# Shaping a minibinder for an Acinetobacter flavodoxin domain-containing protein

The starting design is a 79-residue minibinder with three helices, set against a flavodoxin domain-containing protein from Acinetobacter.

Target: ALLFFAAPYIDQNAKPWLITYATQTGVAEQLAWSTATSLQEAHQPVQVKSVQQLTEADLQQHEQILFVISTYGTGEAPDLASNFAKKLLKTNLELQHVKYAVLALGSKEYPDTYCSFGHTVDEWLKNNGAKAFFDIIEVDNANPADIQNWNQALVKATKLDLHAVNIEK

Starting binder: DDAEDAGMTEEERRARAERQRRMLTPMAMQLYANYGGTAVGAEIRALMEEFLQVDPLSRRATRRFKRKLKALRRKAEAQ

Here is the predicted structure of the unmutated complex.
């Protein structure tokens, strides 16, 4: 038996969540794991993967997927997400079974490309038939108020009693 | 404590440590679920047992464990 942590109760009837992230500096990864923590504490089964590890099978096997996507300052995908951008996002898939949301990270210091990779992912999901839980949420430089919008949107969409998602320094 | 703690009260330090520790739960559970039966499984179990000895209110000890967990996750994913 697993002896560390009192293992949290997981609702056996809850559909599993997939959270995937594209990160340059680690902020998107931290937000993805913080979101996973909130869901798990609400008894939801959850898995976290970087977009580098994301497969077509993952998209076919999950009905609820959260995307936490950074944009590099010139509007490009982060370096670690380039295979995702070049390969998976260029395929046509059947994603009508998928409900999703996008948390897009960027910096308004680059206004022409602000959160542009997150919007590219959002458009690709819609073009492949996925249904958004809510409109894309943009975060400027990890601004806490912008992150609070993510917390509020998740609570509203899921009806779950979710603890707030935070960035830890 | 390090420079990141400058100016924080004891209660603020405890709350941060508690939040950081809570985030380790899904990381550890996922690592064990995905790789506990693989070649790195013994290392995963040993790391989980080590965590039982960590002061749950120590931010320093929790950060150290988080680094070990991330390193073992990368090792597991590379096998």
């Amino acid at each position: 038996a697993l002896l560390f942590f009192a293992a949290p109760y997981i609702d056996q009837n809850a559909k599993p969540w997939l959270i995937t992230y594209a990160t340059q500096t680690g902020v998107a990864e931290q937000l993805a794991w913080s979101t996973a923590t909130s869901l798990q504490e609400a008894h939801q089964p959850v898995q976290v993967k970087s977009v580098q590890q994301l497969t077509e099978a993952d998209l076919q096997q999950h009905e609820q997927i959260l995307f936490v996507i950074s944009t590099y300052g010139t509007g490009e995908a982060p370096d670690l997400a380039s295979n995702f951008a070049k390969k998976l996002l260029k395929t046509n898939l059947e994603l009508q079974h998928v409900k999703y949301a996008v948390l897009a990270l960027g910096s308004k210091e680059y206004p022409d490309t602000y959160c542009s990779f997150g919007h590219t992912v959002d458009e690709w999901l819609k073009n492949n038939g996925a249904k958004a839980f809510f409109d894309i949420i943009e975060v400027d430089n990890a601004n806490p108020a912008d992150i609070q919008n993510w917390n509020q949107a998740l609570v509203k969409a899921t009806k779950l009693d979710l603890h707030a998602v935070n960035i830890e320094k | 404590d390090d420079a990141e703690d400058a100016g924080m009260t004891e209660e603020e330090r405890r709350a941060r440590a508690e939040r950081q520790r809570r985030m380790l739960t899904p990381m550890a559970m996922q690592l064990y679920a995905n790789y506990g039966g693989t070649a790195v499984g013994a290392e995963i179990r040993a790391l989980m047992e080590e965590f039982l000895q960590v002061d749950p209110l120590s931010r320093r000890a929790t950060r150290r464990f988080k680094r070990k967990l991330k390193a073992l996750r990368r090792k597991a994913e590379a096998q």

The binder's helix 1 lies along the target helix bearing Trp33 and Thr37, with salt bridges to target Glu41 and Glu168. Helix 2 meets the target's greasy N-terminus around Phe4, and helix 3 adds polar links to target Glu29, Gln53 and Lys169.

All structures and binding changes here are computed, not observed in an experiment. Each candidate makes one substitution in the parent, the best design so far, and is compared with it.

## Helix 1 and a nearby loop

Binder Met23 rests against target Gln30, Trp33 and Ser34. What does Met23Ile do?

Prediction: a large loss, with no reliable placement of the binder on the target. Isoleucine branches close to the backbone and probably cannot follow this surface as flexible methionine does.

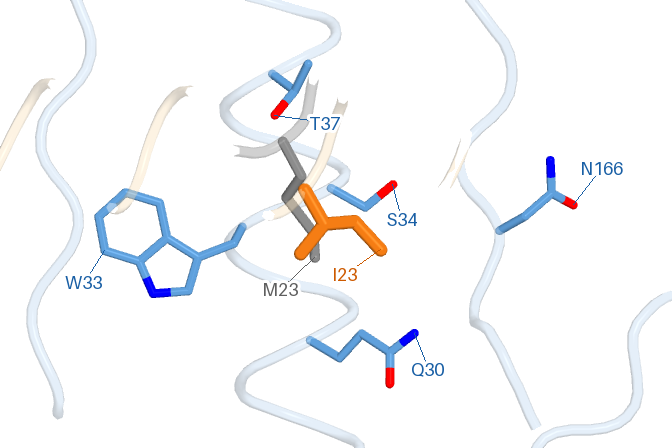
Met23Ile near target Gln30, Trp33 and Ser34, with the old side chain gray, the new one orange and target residues blue. These views use one predicted model apiece and draw its polar contacts as dashes; some don't hold up in repeat predictions, and the text doesn't count them.

Binder Arg13 has no lasting contact with the target. Does Arg13Lys matter?

Prediction: binding is essentially unchanged, so the parent stays. Lysine keeps the charge and likewise stays clear of the target, with only small packing shifts elsewhere.

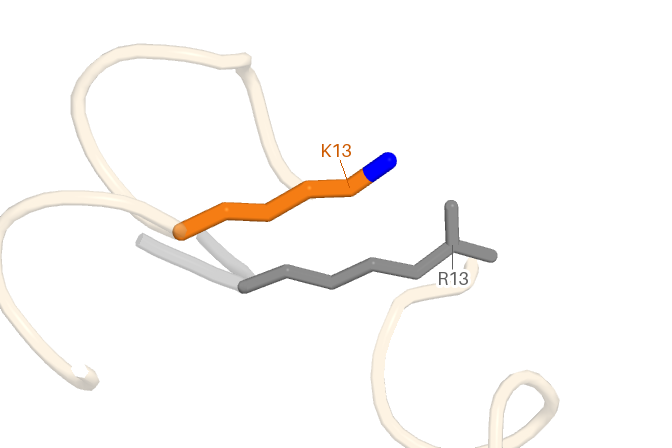
Arg13Lys, with no target residue close enough to draw.

Binder Ala28 touches target Phe4. How does the larger side chain of Ala28Leu fare?

Prediction: a gain, and this candidate becomes the parent. Leu28 lies against target Phe5, probably covering more hydrophobic surface than a methyl group can. The gain comes even though binder Pro26 leaves target Trp33 and binder Met29 leaves target Pro8.

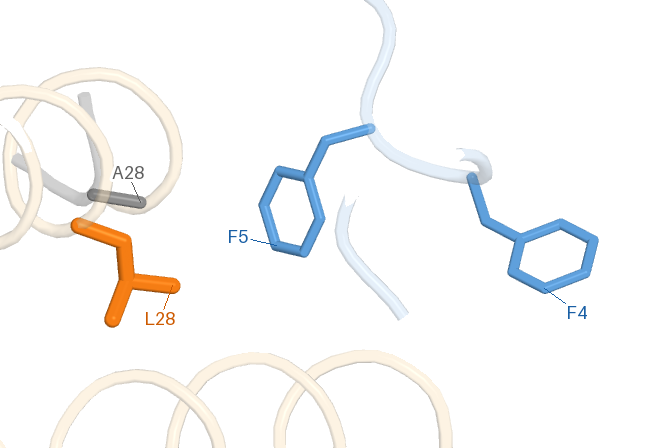
Ala28Leu beside target Phe4 and Phe5.

Binder Pro56 sits in a loop, with no regular target contact. What follows from Pro56Phe?

Prediction: binding is stronger, and Phe56 is carried forward. It makes no steady contact either, but binder Pro26 regains target Trp33 and binder Arg22 hydrogen-bonds to target His163. The effect may be indirect, through the loop's influence on how the helices sit.

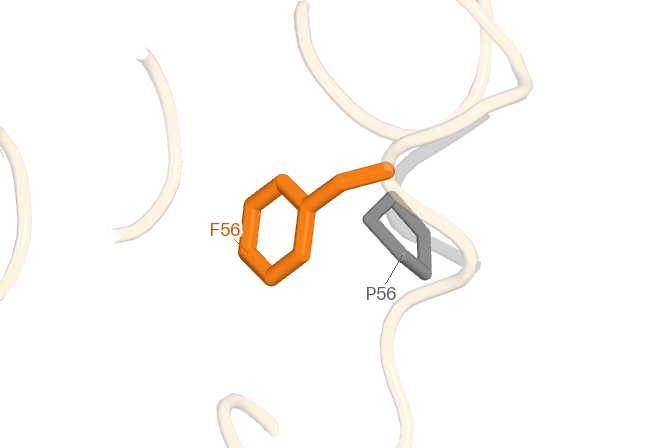
Pro56Phe, with no target residue in drawing range.

Binder Ala33, in helix 1, also lacks a steady partner on the target. What about Ala33Leu?

Prediction: the modelled interface deteriorates, and alanine stays. Leucine finds no partner either, so the contacts leave this loss unexplained.

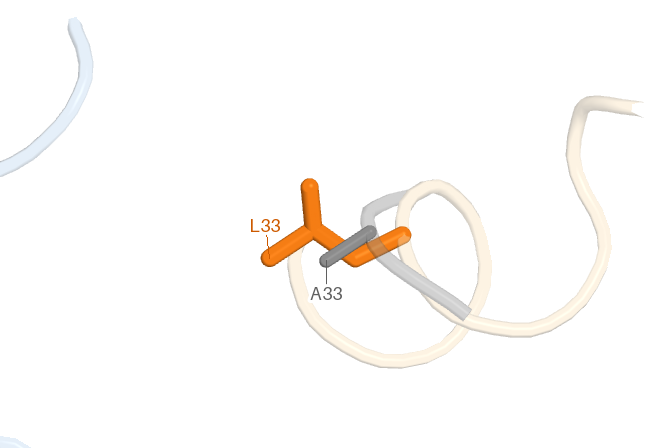
Ala33Leu, with no target residue near enough to show.

Binder Pro26 leans on target Trp33 and Thr37. How does Pro26Leu change things?

Prediction: the modelled interface improves, giving a new parent. Leu26 keeps both partners and adds target Ala36. Leucine probably fills this surface better and suits a helix better than proline. That appears to outweigh binder Arg22 losing target His163 and binder Met23 losing target Gln30 and Ser34.

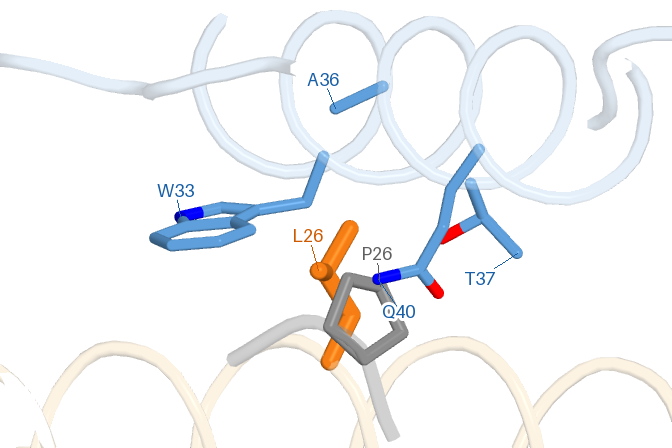
Pro26Leu among target Trp33, Ala36, Thr37 and Gln40.

## The target's N-terminal patch and Glu41

Binder Glu49, in helix 2, lies against target Ala1. What happens when Glu49Val removes its charge?

Prediction: no appreciable change, and the substitution is not kept. Valine touches the same alanine, suggesting that the charge contributes little here.

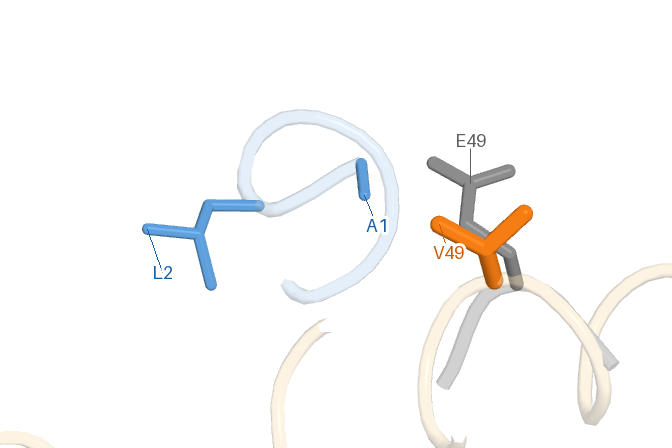
Glu49Val near target Ala1 and Leu2.

Binder Leu28 sits against target Phe5. What does an aromatic ring do there, in Leu28Phe?

Prediction: binding is weaker, so leucine remains. Phe28 makes no lasting target contact, and binder Met48 and Glu49 come away from target Leu2 and Ala1, although some contacts form elsewhere. Taken with the alanine result, this suggests a space that suits leucine's size but not a rigid ring.

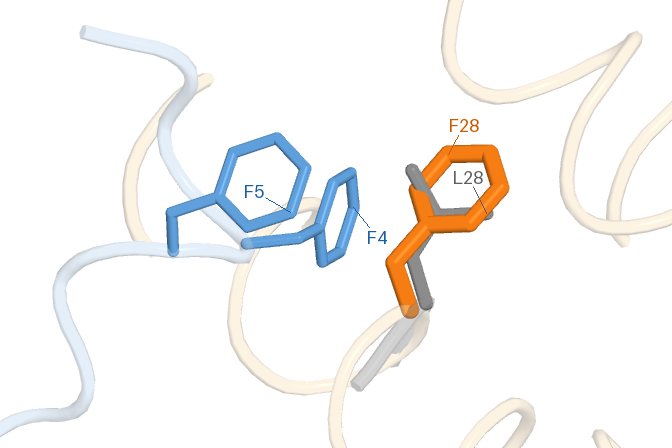
Leu28Phe beside target Phe4 and Phe5.

Binder Arg22 forms a salt bridge with target Glu41. What is the effect of Arg22Asn?

Prediction: binding holds about level, and the parent stands. Asparagine hydrogen-bonds to the same glutamate. Binder Met23 picks up target Ser34 and Thr37, while binder Arg19 loses its bridge to target Glu168, among other shifts that may cancel out.

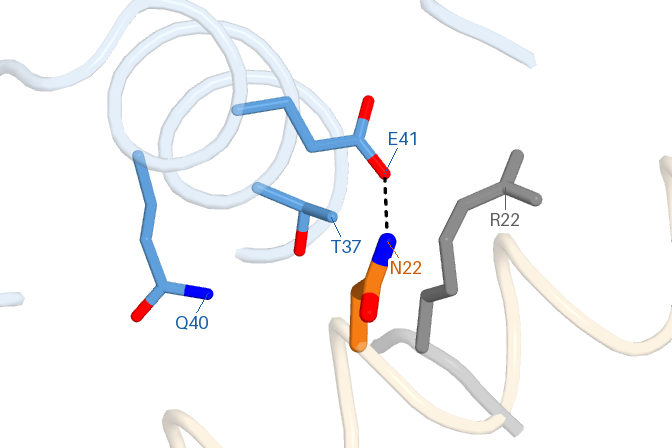
Arg22Asn near target Thr37, Gln40 and Glu41.

Binder Met29 contacts target Phe5 and Pro8. What if Met29Gly removes the side chain?

Prediction: neither a gain nor a loss, and methionine is retained. Glycine only grazes Phe5, and binder Glu49 leaves target Ala1. The methionine's contacts apparently count for little.

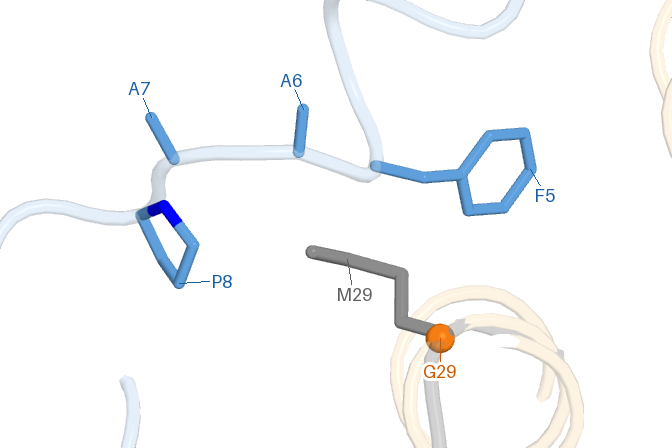
Met29Gly alongside target Phe5, Ala6, Ala7 and Pro8.

Binder Leu52 nestles against target Ala1, Phe4 and Phe5. How does the charge of Leu52Arg fare among them?

Prediction: much the same binding, so the parent is kept. Arginine holds only Phe4, while binder Leu26 reaches target Gln40. Arginine's long hydrocarbon stem may stand in for part of the leucine.

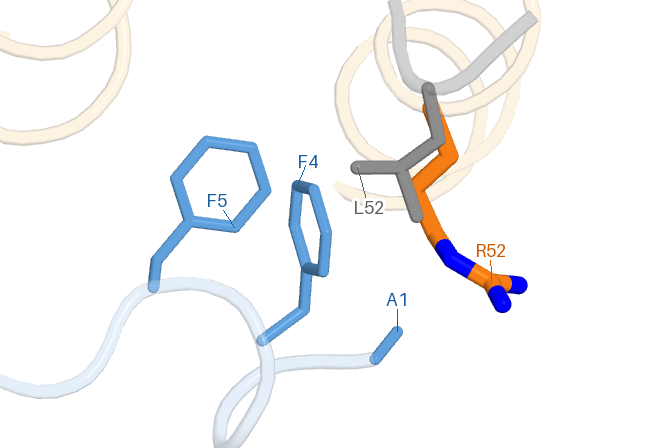
Leu52Arg near target Ala1, Phe4 and Phe5.

## The polar edges and helix 2

Binder Arg59, in helix 3, lies against target Lys169 and hydrogen-bonds to its backbone. What does Arg59Gln bring?

Prediction: no real difference, and arginine stays. Glutamine gives up the packing but preserves the hydrogen bond, which does not require a charged donor.

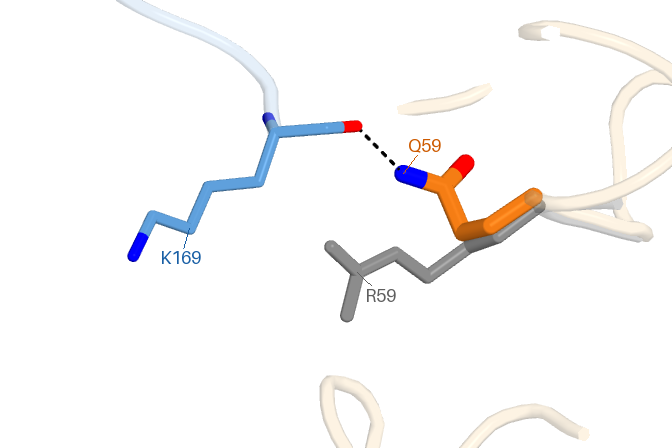
Arg59Gln beside target Lys169.

The parent still has binder Glu49 against target Ala1. How does Glu49Leu compare?

Prediction: binding scarcely moves, and leucine is not adopted. It merely brushes Ala1. As with valine, this edge position seems to offer a hydrophobic side chain little to bury.

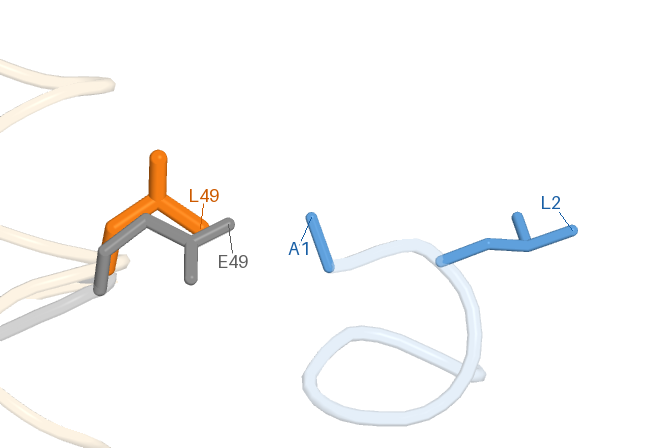
Glu49Leu near target Ala1 and Leu2.

Binder Arg19 makes a salt bridge with target Glu168. What comes of Arg19Tyr?

Prediction: the substitution is expected to hurt and is dropped. Tyrosine lies against target Ser34 and hydrogen-bonds to it, while binder Arg59 takes over the bridge to Glu168. The lost charge pair may contribute, but Arg22Asn broke it too without a predicted penalty, so the ring's fit could also matter.

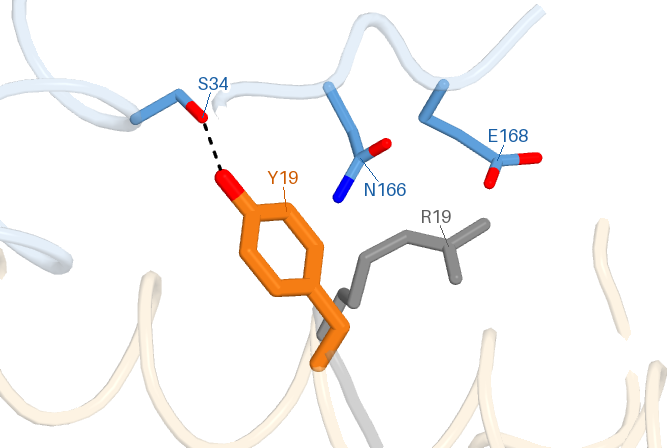
Arg19Tyr among target Ser34, Asn166 and Glu168.

Binder Glu77 touches target Gln53 and hydrogen-bonds to it. Does Glu77Gln alter binding?

Prediction: not noticeably, and glutamate remains. Glutamine stays in contact without the hydrogen bond, which may be worth little where water can compete.

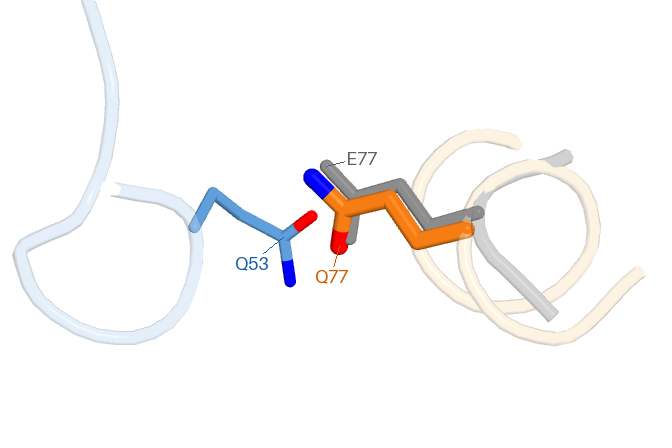
Glu77Gln beside target Gln53.

Binder Met48 contacts target Leu2 and Phe5. How does Met48Phe suit this aromatic neighborhood?

Prediction: an even trade, leaving the parent in place. The ring meets target Phe4 instead, while binder Leu28 loses target Phe5 and binder Leu52 loses Phe4. Packing seems to be redistributed rather than increased.

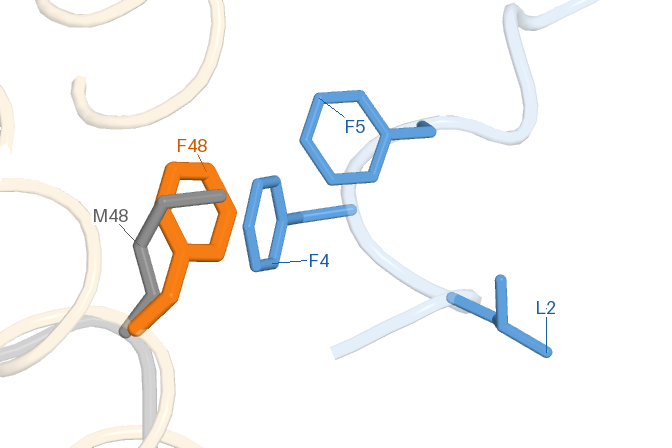
Met48Phe among target Leu2, Phe4 and Phe5.

Starting again from binder Met48 against target Leu2 and Phe5, what does Met48Tyr do?

Prediction: binding is comparable, and methionine is kept. Tyrosine touches target Phe4 and Phe5, and binder Tyr32 joins in at Phe5 as binder Thr25 and Phe51 leave it. Again, the exchanged contacts probably balance.

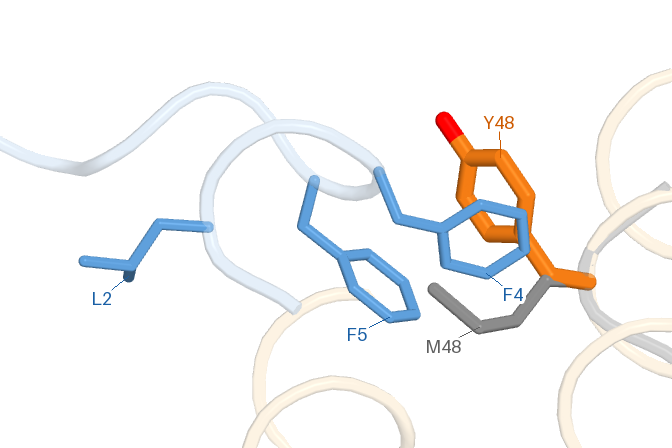
Met48Tyr among target Leu2, Phe4 and Phe5.

## The whole interface

The best design carries Pro26Leu + Ala28Leu + Pro56Phe. Its predicted binding is much stronger than the starting design's, and its interface is modelled with confidence.

Final binder: DDAEDAGMTEEERRARAERQRRMLTLMLMQLYANYGGTAVGAEIRALMEEFLQVDFLSRRATRRFKRKLKALRRKAEAQ

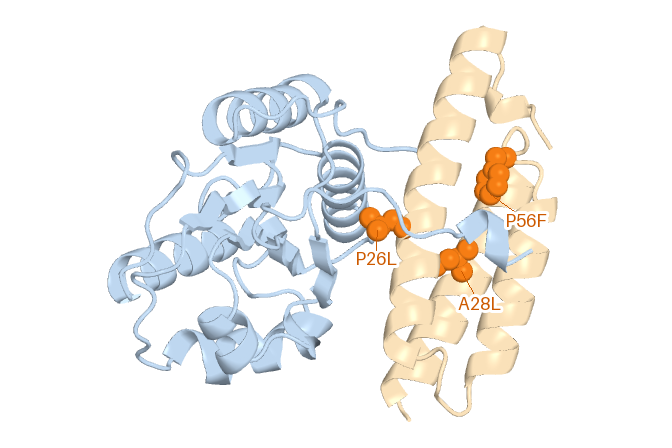
The final complex, with the target pale blue, the binder pale orange and side chains that differ from the start as orange spheres.

The predictions favor a binder that covers two hydrophobic areas. Around target Trp33, they favor leucine at binder position 26 and flexible methionine at 23, where isoleucine is the substitution most to avoid. Binder Met27 and Gln30 also touch this tryptophan but were not varied. At target Phe5, they favor leucine at binder position 28 over both smaller alanine and bulkier phenylalanine. Neighboring binder positions 29, 48, 49 and 52 tolerate the changes tried, with no predicted gain.

At the polar edges, the predictions favor arginine over tyrosine at binder position 19, facing target Glu168, while neutral amides serve about as well as charges at 22, 59 and 77. Away from direct contact, they favor phenylalanine over proline at binder position 56 and alanine over leucine at 33, so residues that do not touch the target deserve attention too.